Minibinder edits against a helix-turn-helix DNA binding domain protein

A helical tyrosine, offering both an aromatic ring and a hydroxyl group, marked the binding site on the target, a helix-turn-helix DNA binding domain protein. All structures and outcomes here were computed, and none was tested by experiment.

Target sequence: MATKTETLIQCYGDKAADVLADKTIPASWLAKQLTQAGYPISATVIKDHRRKQANTTPHEEENQ

Starting minibinder, 91 residues: SAAEREANRNFDRMVASGKLRISDRTLRAAMRNESSKKSDLRSLKRSGASDSSISTLESFLRQMYRNFRKLAALRRKEAREEAAAGGGANQ

A model of the two together, with the target as the first chain:
């Protein structure tokens, strides 16, 4: 079952992936914007998504 | 653009399949909120996001609102047709 962030990426593609992963966009602010735009999502879900991305994206990790 | 058309098709498919569940209340709230996004994007600039990040975010939100506008129009059309077809249903 896809998470809310995965569902957004399935729907909107690379734009959603780029926005969700962009740490310069505060997670709480982004969650508010998505919720106001009709897609209820919490800052915790976005932070968790970013954490998972960091663990699987070696370009931006110490694990590289 | 091709990416925007693909996102539109994905949205429609996901709503139809139930992967995206969007209530009428949520749609109405989103349409009320669309006009305020310029102010909210300015506040993001104060948080240190780059112009490139803001541009990508604006494009993404614009596409979300476009999809929601289309869905809202479709649901209003369906409601009108349902009312006309069921005019004897005490309405």
């Amino acid at each position: 079952m896809a998470t809310k962030t995965e569902t957004l990426i399935q729907c909107y593609g690379d734009k959603a992936a780029d926005v969700l992963a962009d740490k310069t966009i505060p997670a709480s602010w982004l969650a508010k914007q998505l919720t106001q735009a009709g897609y209820p999502i919490s800052a915790t879900v976005i932070k968790d998504h970013r954490r998972k991305q960091a663990n699987t994206t070696p370009h931006e990790e110490e694990n590289q | 653009s091709a990416a925007e058309r693909e996102a539109n098709r994905n949205f429609d498919r996901m709503v139809a399949s139930g992967k995206l569940r969007i209530s009428d209340r949520t749609l109405r709230a989103a349409m009320r909120n669309e006009s305020s996004k310029k102010s909210d994007l300015r506040s993001l600039k104060r948080s240190g996001a780059s112009d490139s990040s803001i541009s990508t975010l604006e494009s993404f939100l614009r596409q979300m609102y476009r999809n929601f506008r289309k869905l809202a129009a479709l649901r209003r059309k369906e409601a009108r047709e349902e009312a006309a077809a069921g005019g004897g249903a005490n309405q």

That tyrosine, target Y12, lay against binder helices 1 and 3. Binder helix 2 ran past target W29, Q33 and the helix end at Q36, A37 and G38. Each trial edited the baseline, the best binder design up to that point.

Trial 1 made A30→S in helix 2, where the alanine rested against target A37. The design ranked higher and became the baseline. The serine hydrogen-bonded to the backbone of A37. Helix ends often leave backbone groups unpaired, which probably suited a small polar side chain.

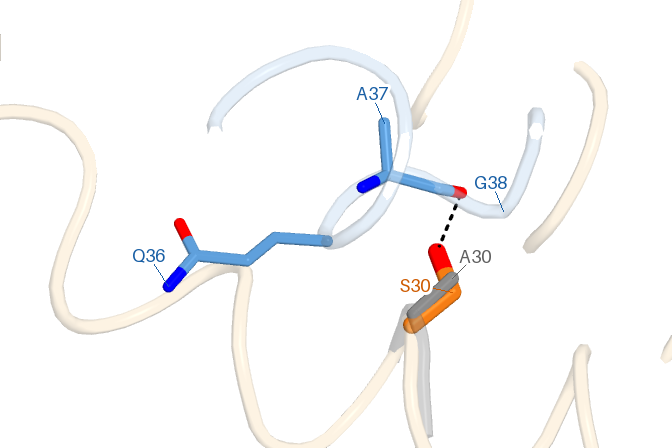
A30→S near target Q36, A37 and G38, with the old side chain gray, the new one orange and target residues blue. In every panel, a dashed line is a polar contact in that particular model; some don't hold up in repeat predictions, and the text doesn't count them.

Trial 2 combined T26→L, A29→Y and S30→W in helix 2. The threonine had touched target G38, the alanine had grazed Q36, and the serine had bonded to A37. The predicted loss was large, and the baseline stood. No reliable binding pose emerged. Three bigger side chains may have crowded the target's helix end, but none could be blamed individually.

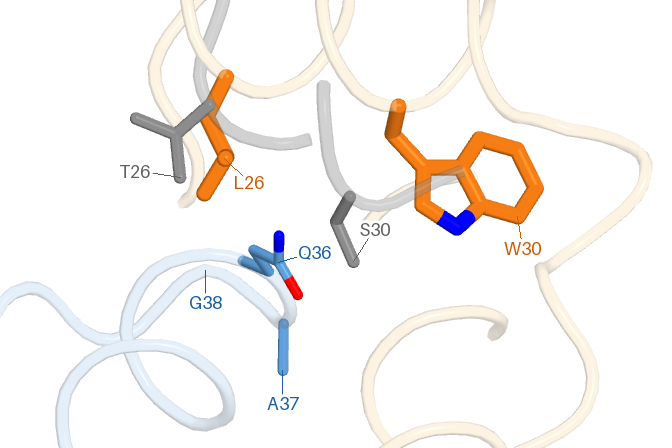
S30→W and T26→L, overlaid on the earlier design's pose, beside target Q36, A37 and G38.

Trial 3 made A49→I in a loop, with L61→M and N67→M in helix 3. The old residues had respectively brushed target T24, packed against Q33 and hydrogen-bonded to Y12. The set was predicted to diminish binding sharply and was dropped. The isoleucine met target T24 and I25, but binder M61 only skimmed target W29 and Q33, and binder M67 touched Y12 without bonding. Binder N10 and N33 each lost a bond to the target backbone. The missing polar contacts plausibly outweighed the added packing.

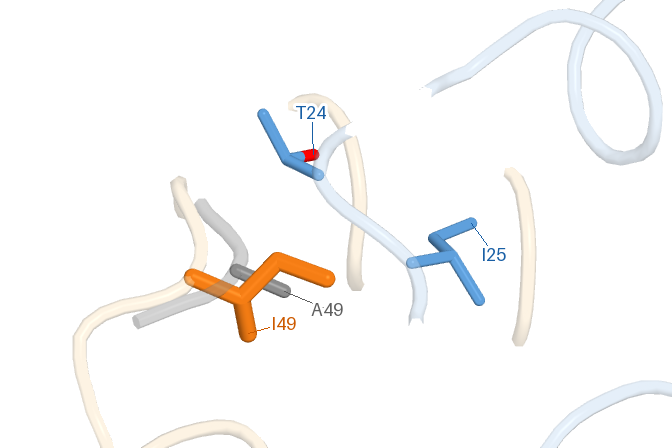
A49→I beside target T24 and I25.

Trial 4 paired A29→I and L44→W in helix 2, where the alanine scarcely reached target Q36 and the leucine lay against I25 and W29. Predicted affinity was essentially unchanged, so the baseline stayed. Both replacements kept the same partners, suggesting that extra bulk found little more to bury.

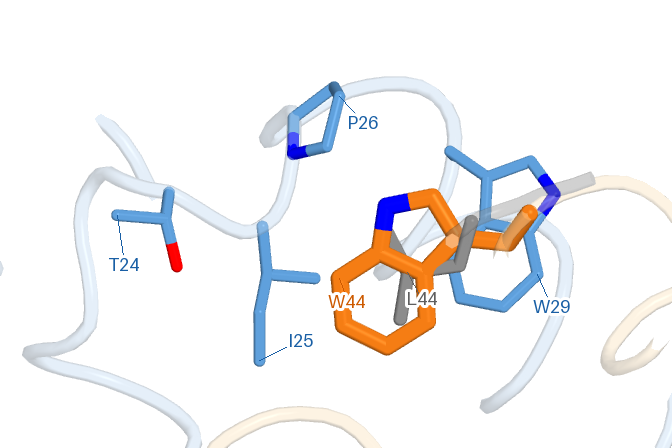
L44→W with target T24, I25, P26 and W29.

Trial 5 joined the loop edits L20→K and A49→I to F68→Y in helix 3. The leucine had contacted target T7 and Y39, the alanine had grazed T24, and the phenylalanine had covered A37 and G38. The design ranked far lower and was discarded. Its placement was too uncertain to read contacts from. A charge at hydrophobic position 20 was one possible cause, and A49→I, shared with trial 3, was another.

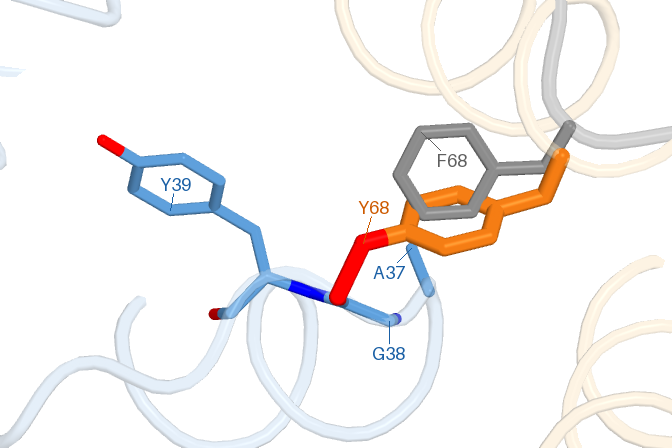
F68→Y near target A37, G38 and Y39.

Trial 6 made S30→Y, replacing the serine bonded to the backbone of target A37. The edit was expected to reduce affinity, and serine was retained. The tyrosine packed against A37 without that bond, and binder N33 lost its bond to the backbone of target Q36. A large ring seemed to disturb close polar contacts here, consistent with trial 2.

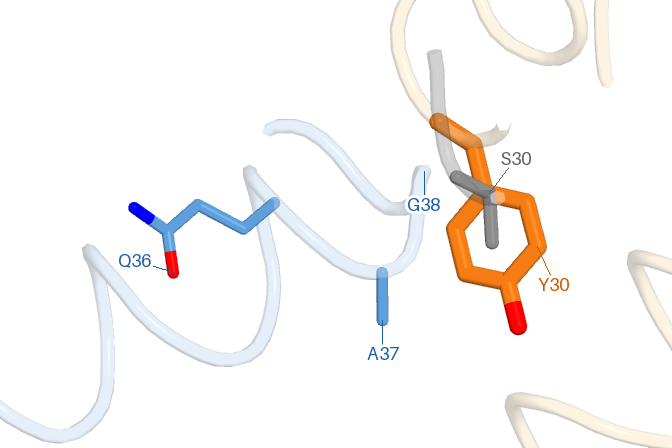
S30→Y beside target Q36, A37 and G38.

Trial 7 made E81→R in helix 3, at a position without lasting target contact. The predicted effect was neutral, and the edit was not kept. The arginine also found no partner, so the charge reversal was probably too distant to matter.

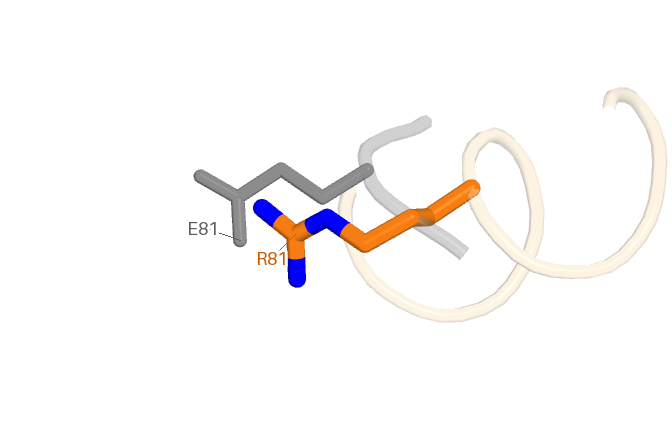
E81→R, with no target residue near enough to show.

Trial 8 made T26→Y in helix 2, where the threonine sat against target G38. The design ranked level with the baseline, which remained in place. The tyrosine reached target P40 as well as G38, and binder L41 met target W29. The wider contact brought no evident benefit.

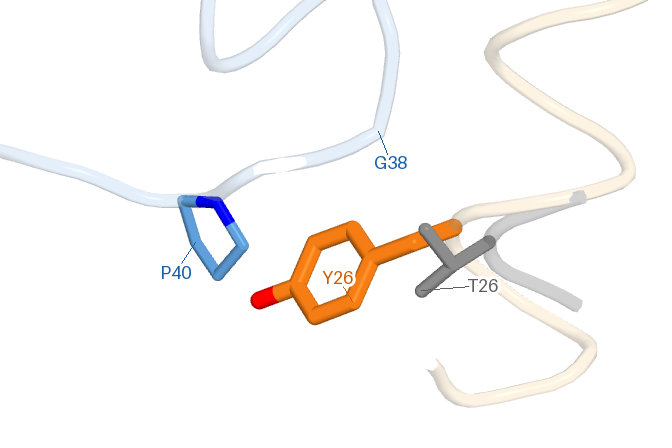
T26→Y with target G38 and P40.

Trial 9 made F68→N in helix 3, removing the ring that lay over target A37 and G38. The edit was predicted to boost binding and was carried forward. The asparagine hydrogen-bonded to the backbone of A37, while binder S30 gave up its own bond there and binder F60 and Q63 lost contacts with target K15. This helix end apparently suited an amide better than a bulky ring.

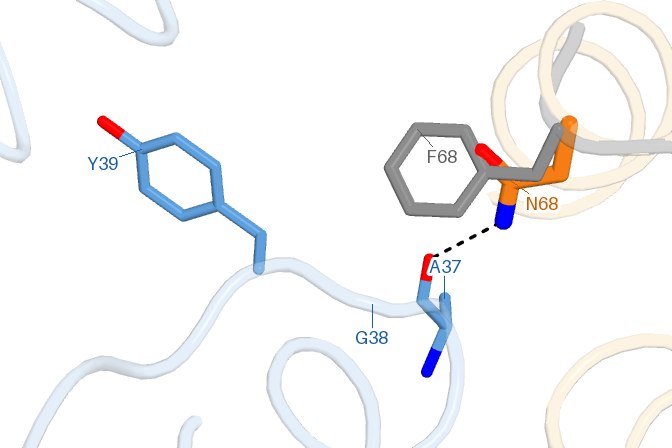
F68→N near target A37, G38 and Y39.

Trial 10 combined M14→S in helix 1 with F60→M in helix 3. The methionine had spanned target T7, Q10 and C11, and the phenylalanine had nestled among L8, Y12, A16, V19 and L34. The result was a predicted loss, and neither edit was kept. Binder S14 hardly reached target C11, while binder M60 touched target K15, A16 and V19 but missed L8, Y12 and L34. Thinner hydrophobic packing was the likely cause, though the two edits were not tested separately.

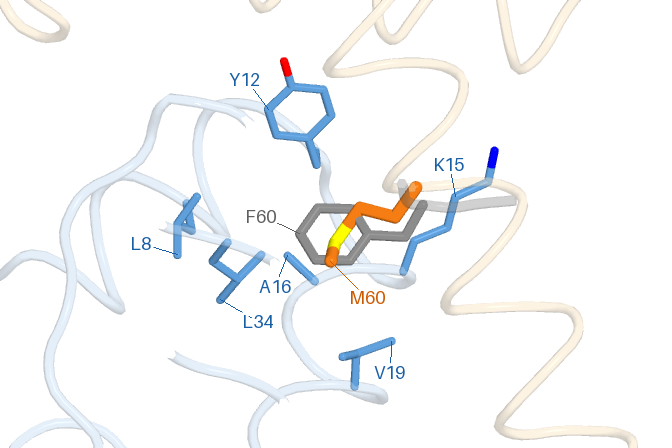
F60→M among target L8, Y12, K15, A16, V19 and L34.

Trial 11 made I54→V and Q63→M in helix 3. The isoleucine had no consistent target partner, and the glutamine leaned on target Y12. The predicted effect was positive, and both edits entered the baseline. The valine stayed out of contact, while the methionine packed against target Y12 and K15. Binder T56 gained contact with target V19, although binder S59 and L61 lost theirs with K15 and Q33, a hydrogen bond and a packing contact respectively. Methionine may have suited the tyrosine ring and the lysine's hydrocarbon stem, but a contribution from the valine could not be excluded.

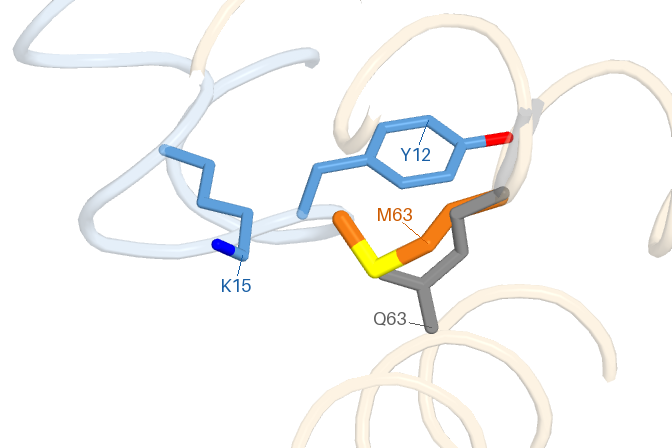
Q63→M beside target Y12 and K15.

Trial 12 made A3→E in helix 1, where the alanine had no regular contact with the target. The ranking hardly moved, and the baseline was unchanged. The glutamate formed a salt bridge with target K15. Exposed charge pairs often yield little because water competes for both partners, which may have applied here.

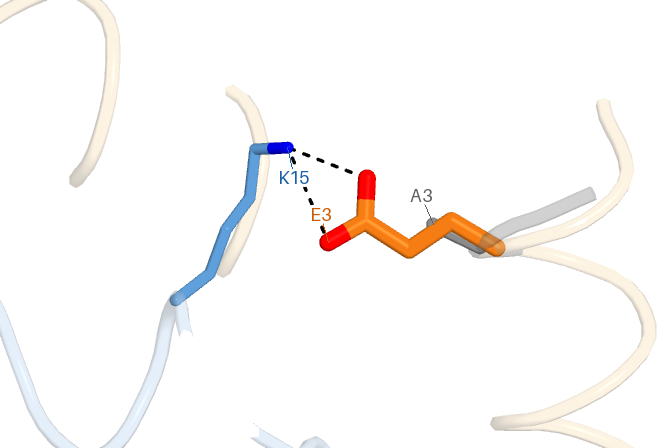
A3→E with target K15.

Trial 13 made N68→S, shortening the side chain bonded to the backbone of target A37. The design ranked lower, so asparagine stayed. The serine kept that bond, and some contacts appeared elsewhere, leaving the drop unexplained by the contacts. The amide's reach or shape may have mattered.

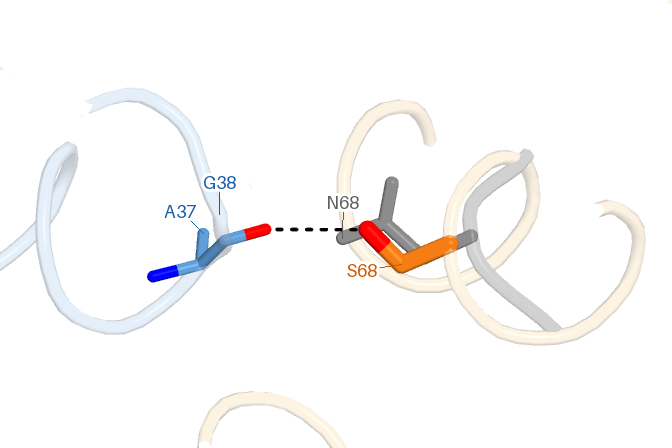
N68→S near target A37 and G38.

Trial 14 combined A3→E with L20→I in a loop and K37→L in helix 2. Of the old residues, only the leucine had a steady partner, target Y39. The set was expected to enhance affinity and became the baseline. The glutamate again paired with target K15, the isoleucine packed against T7 and C11, and the new leucine just brushed Q33. Binder S59 and L61 recovered the contacts lost in trial 11. Since A3→E alone had been neutral, the gain probably involved the other edits or the combination.

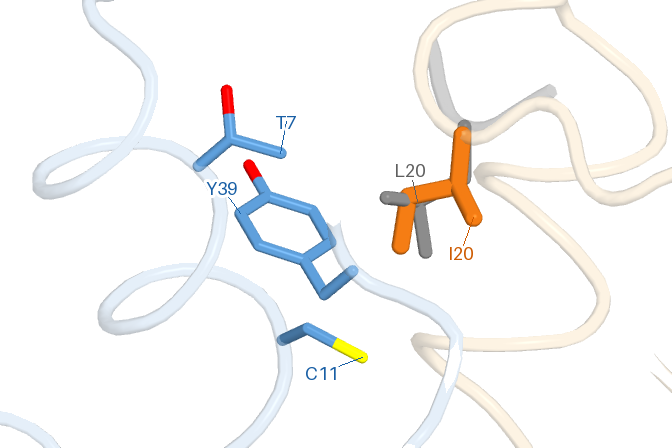
L20→I with target T7, C11 and Y39.

Trial 15 made S59→A in helix 3, where the serine both touched and hydrogen-bonded to target K15. No real change in binding was predicted, and the baseline held. The alanine kept the packing without the bond, which suggested that the bond was dispensable.

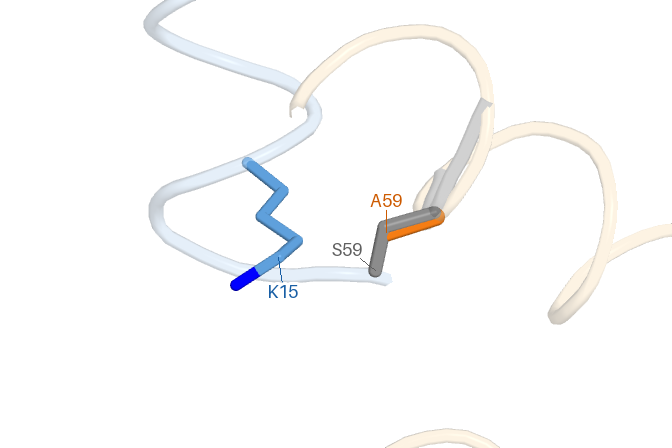
S59→A beside target K15.

Trial 16 made D40→T in helix 2, replacing an aspartate hydrogen-bonded to target Q33. The design ranked about the same and was not adopted. The threonine lay against target W29 and Q33, perhaps offsetting the lost bond and the reduced packing by binder L57 and L61.

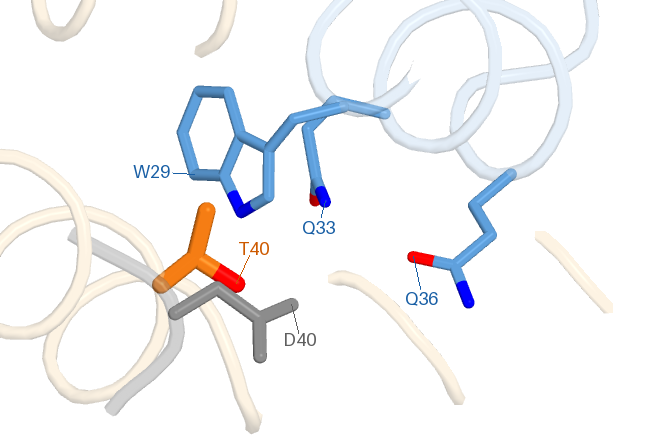
D40→T near target W29, Q33 and Q36.

The best design overall came from trial 14 and ranked far higher than the start, with a confidently predicted interface. It carried A3→E, L20→I, A30→S, K37→L, I54→V, Q63→M and F68→N.

Final sequence: SAEEREANRNFDRMVASGKIRISDRTLRASMRNESSLKSDLRSLKRSGASDSSVSTLESFLRMMYRNNRKLAALRRKEAREEAAAGGGANQ

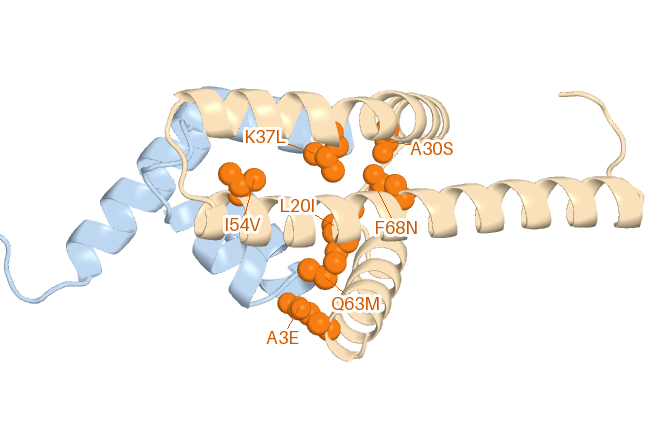
The whole final complex, with the target pale blue, the binder pale orange and side chains that differ from the start as orange spheres.

The predictions favored hydrophobic packing around target Y12, supplied by binder F60, M63 and M64, with binder N67 adding a hydrogen bond. Beside this, binder M14 and I20 covered target C11, and binder L44 and L57 covered target W29. Support for these choices came from contacts and grouped edits. Single edits spoke more clearly at target A37, favoring compact polar side chains: serine at binder position 30 and asparagine at 68. The predictions disfavored aromatic bulk at 30, serine at 68, and edit sets that thinned the packing at 14 and 60, removed the bond at 67, or included lysine at 20 or isoleucine at 49. Larger rings at 26 or 44, or a lone salt bridge to target K15, offered no predicted gain.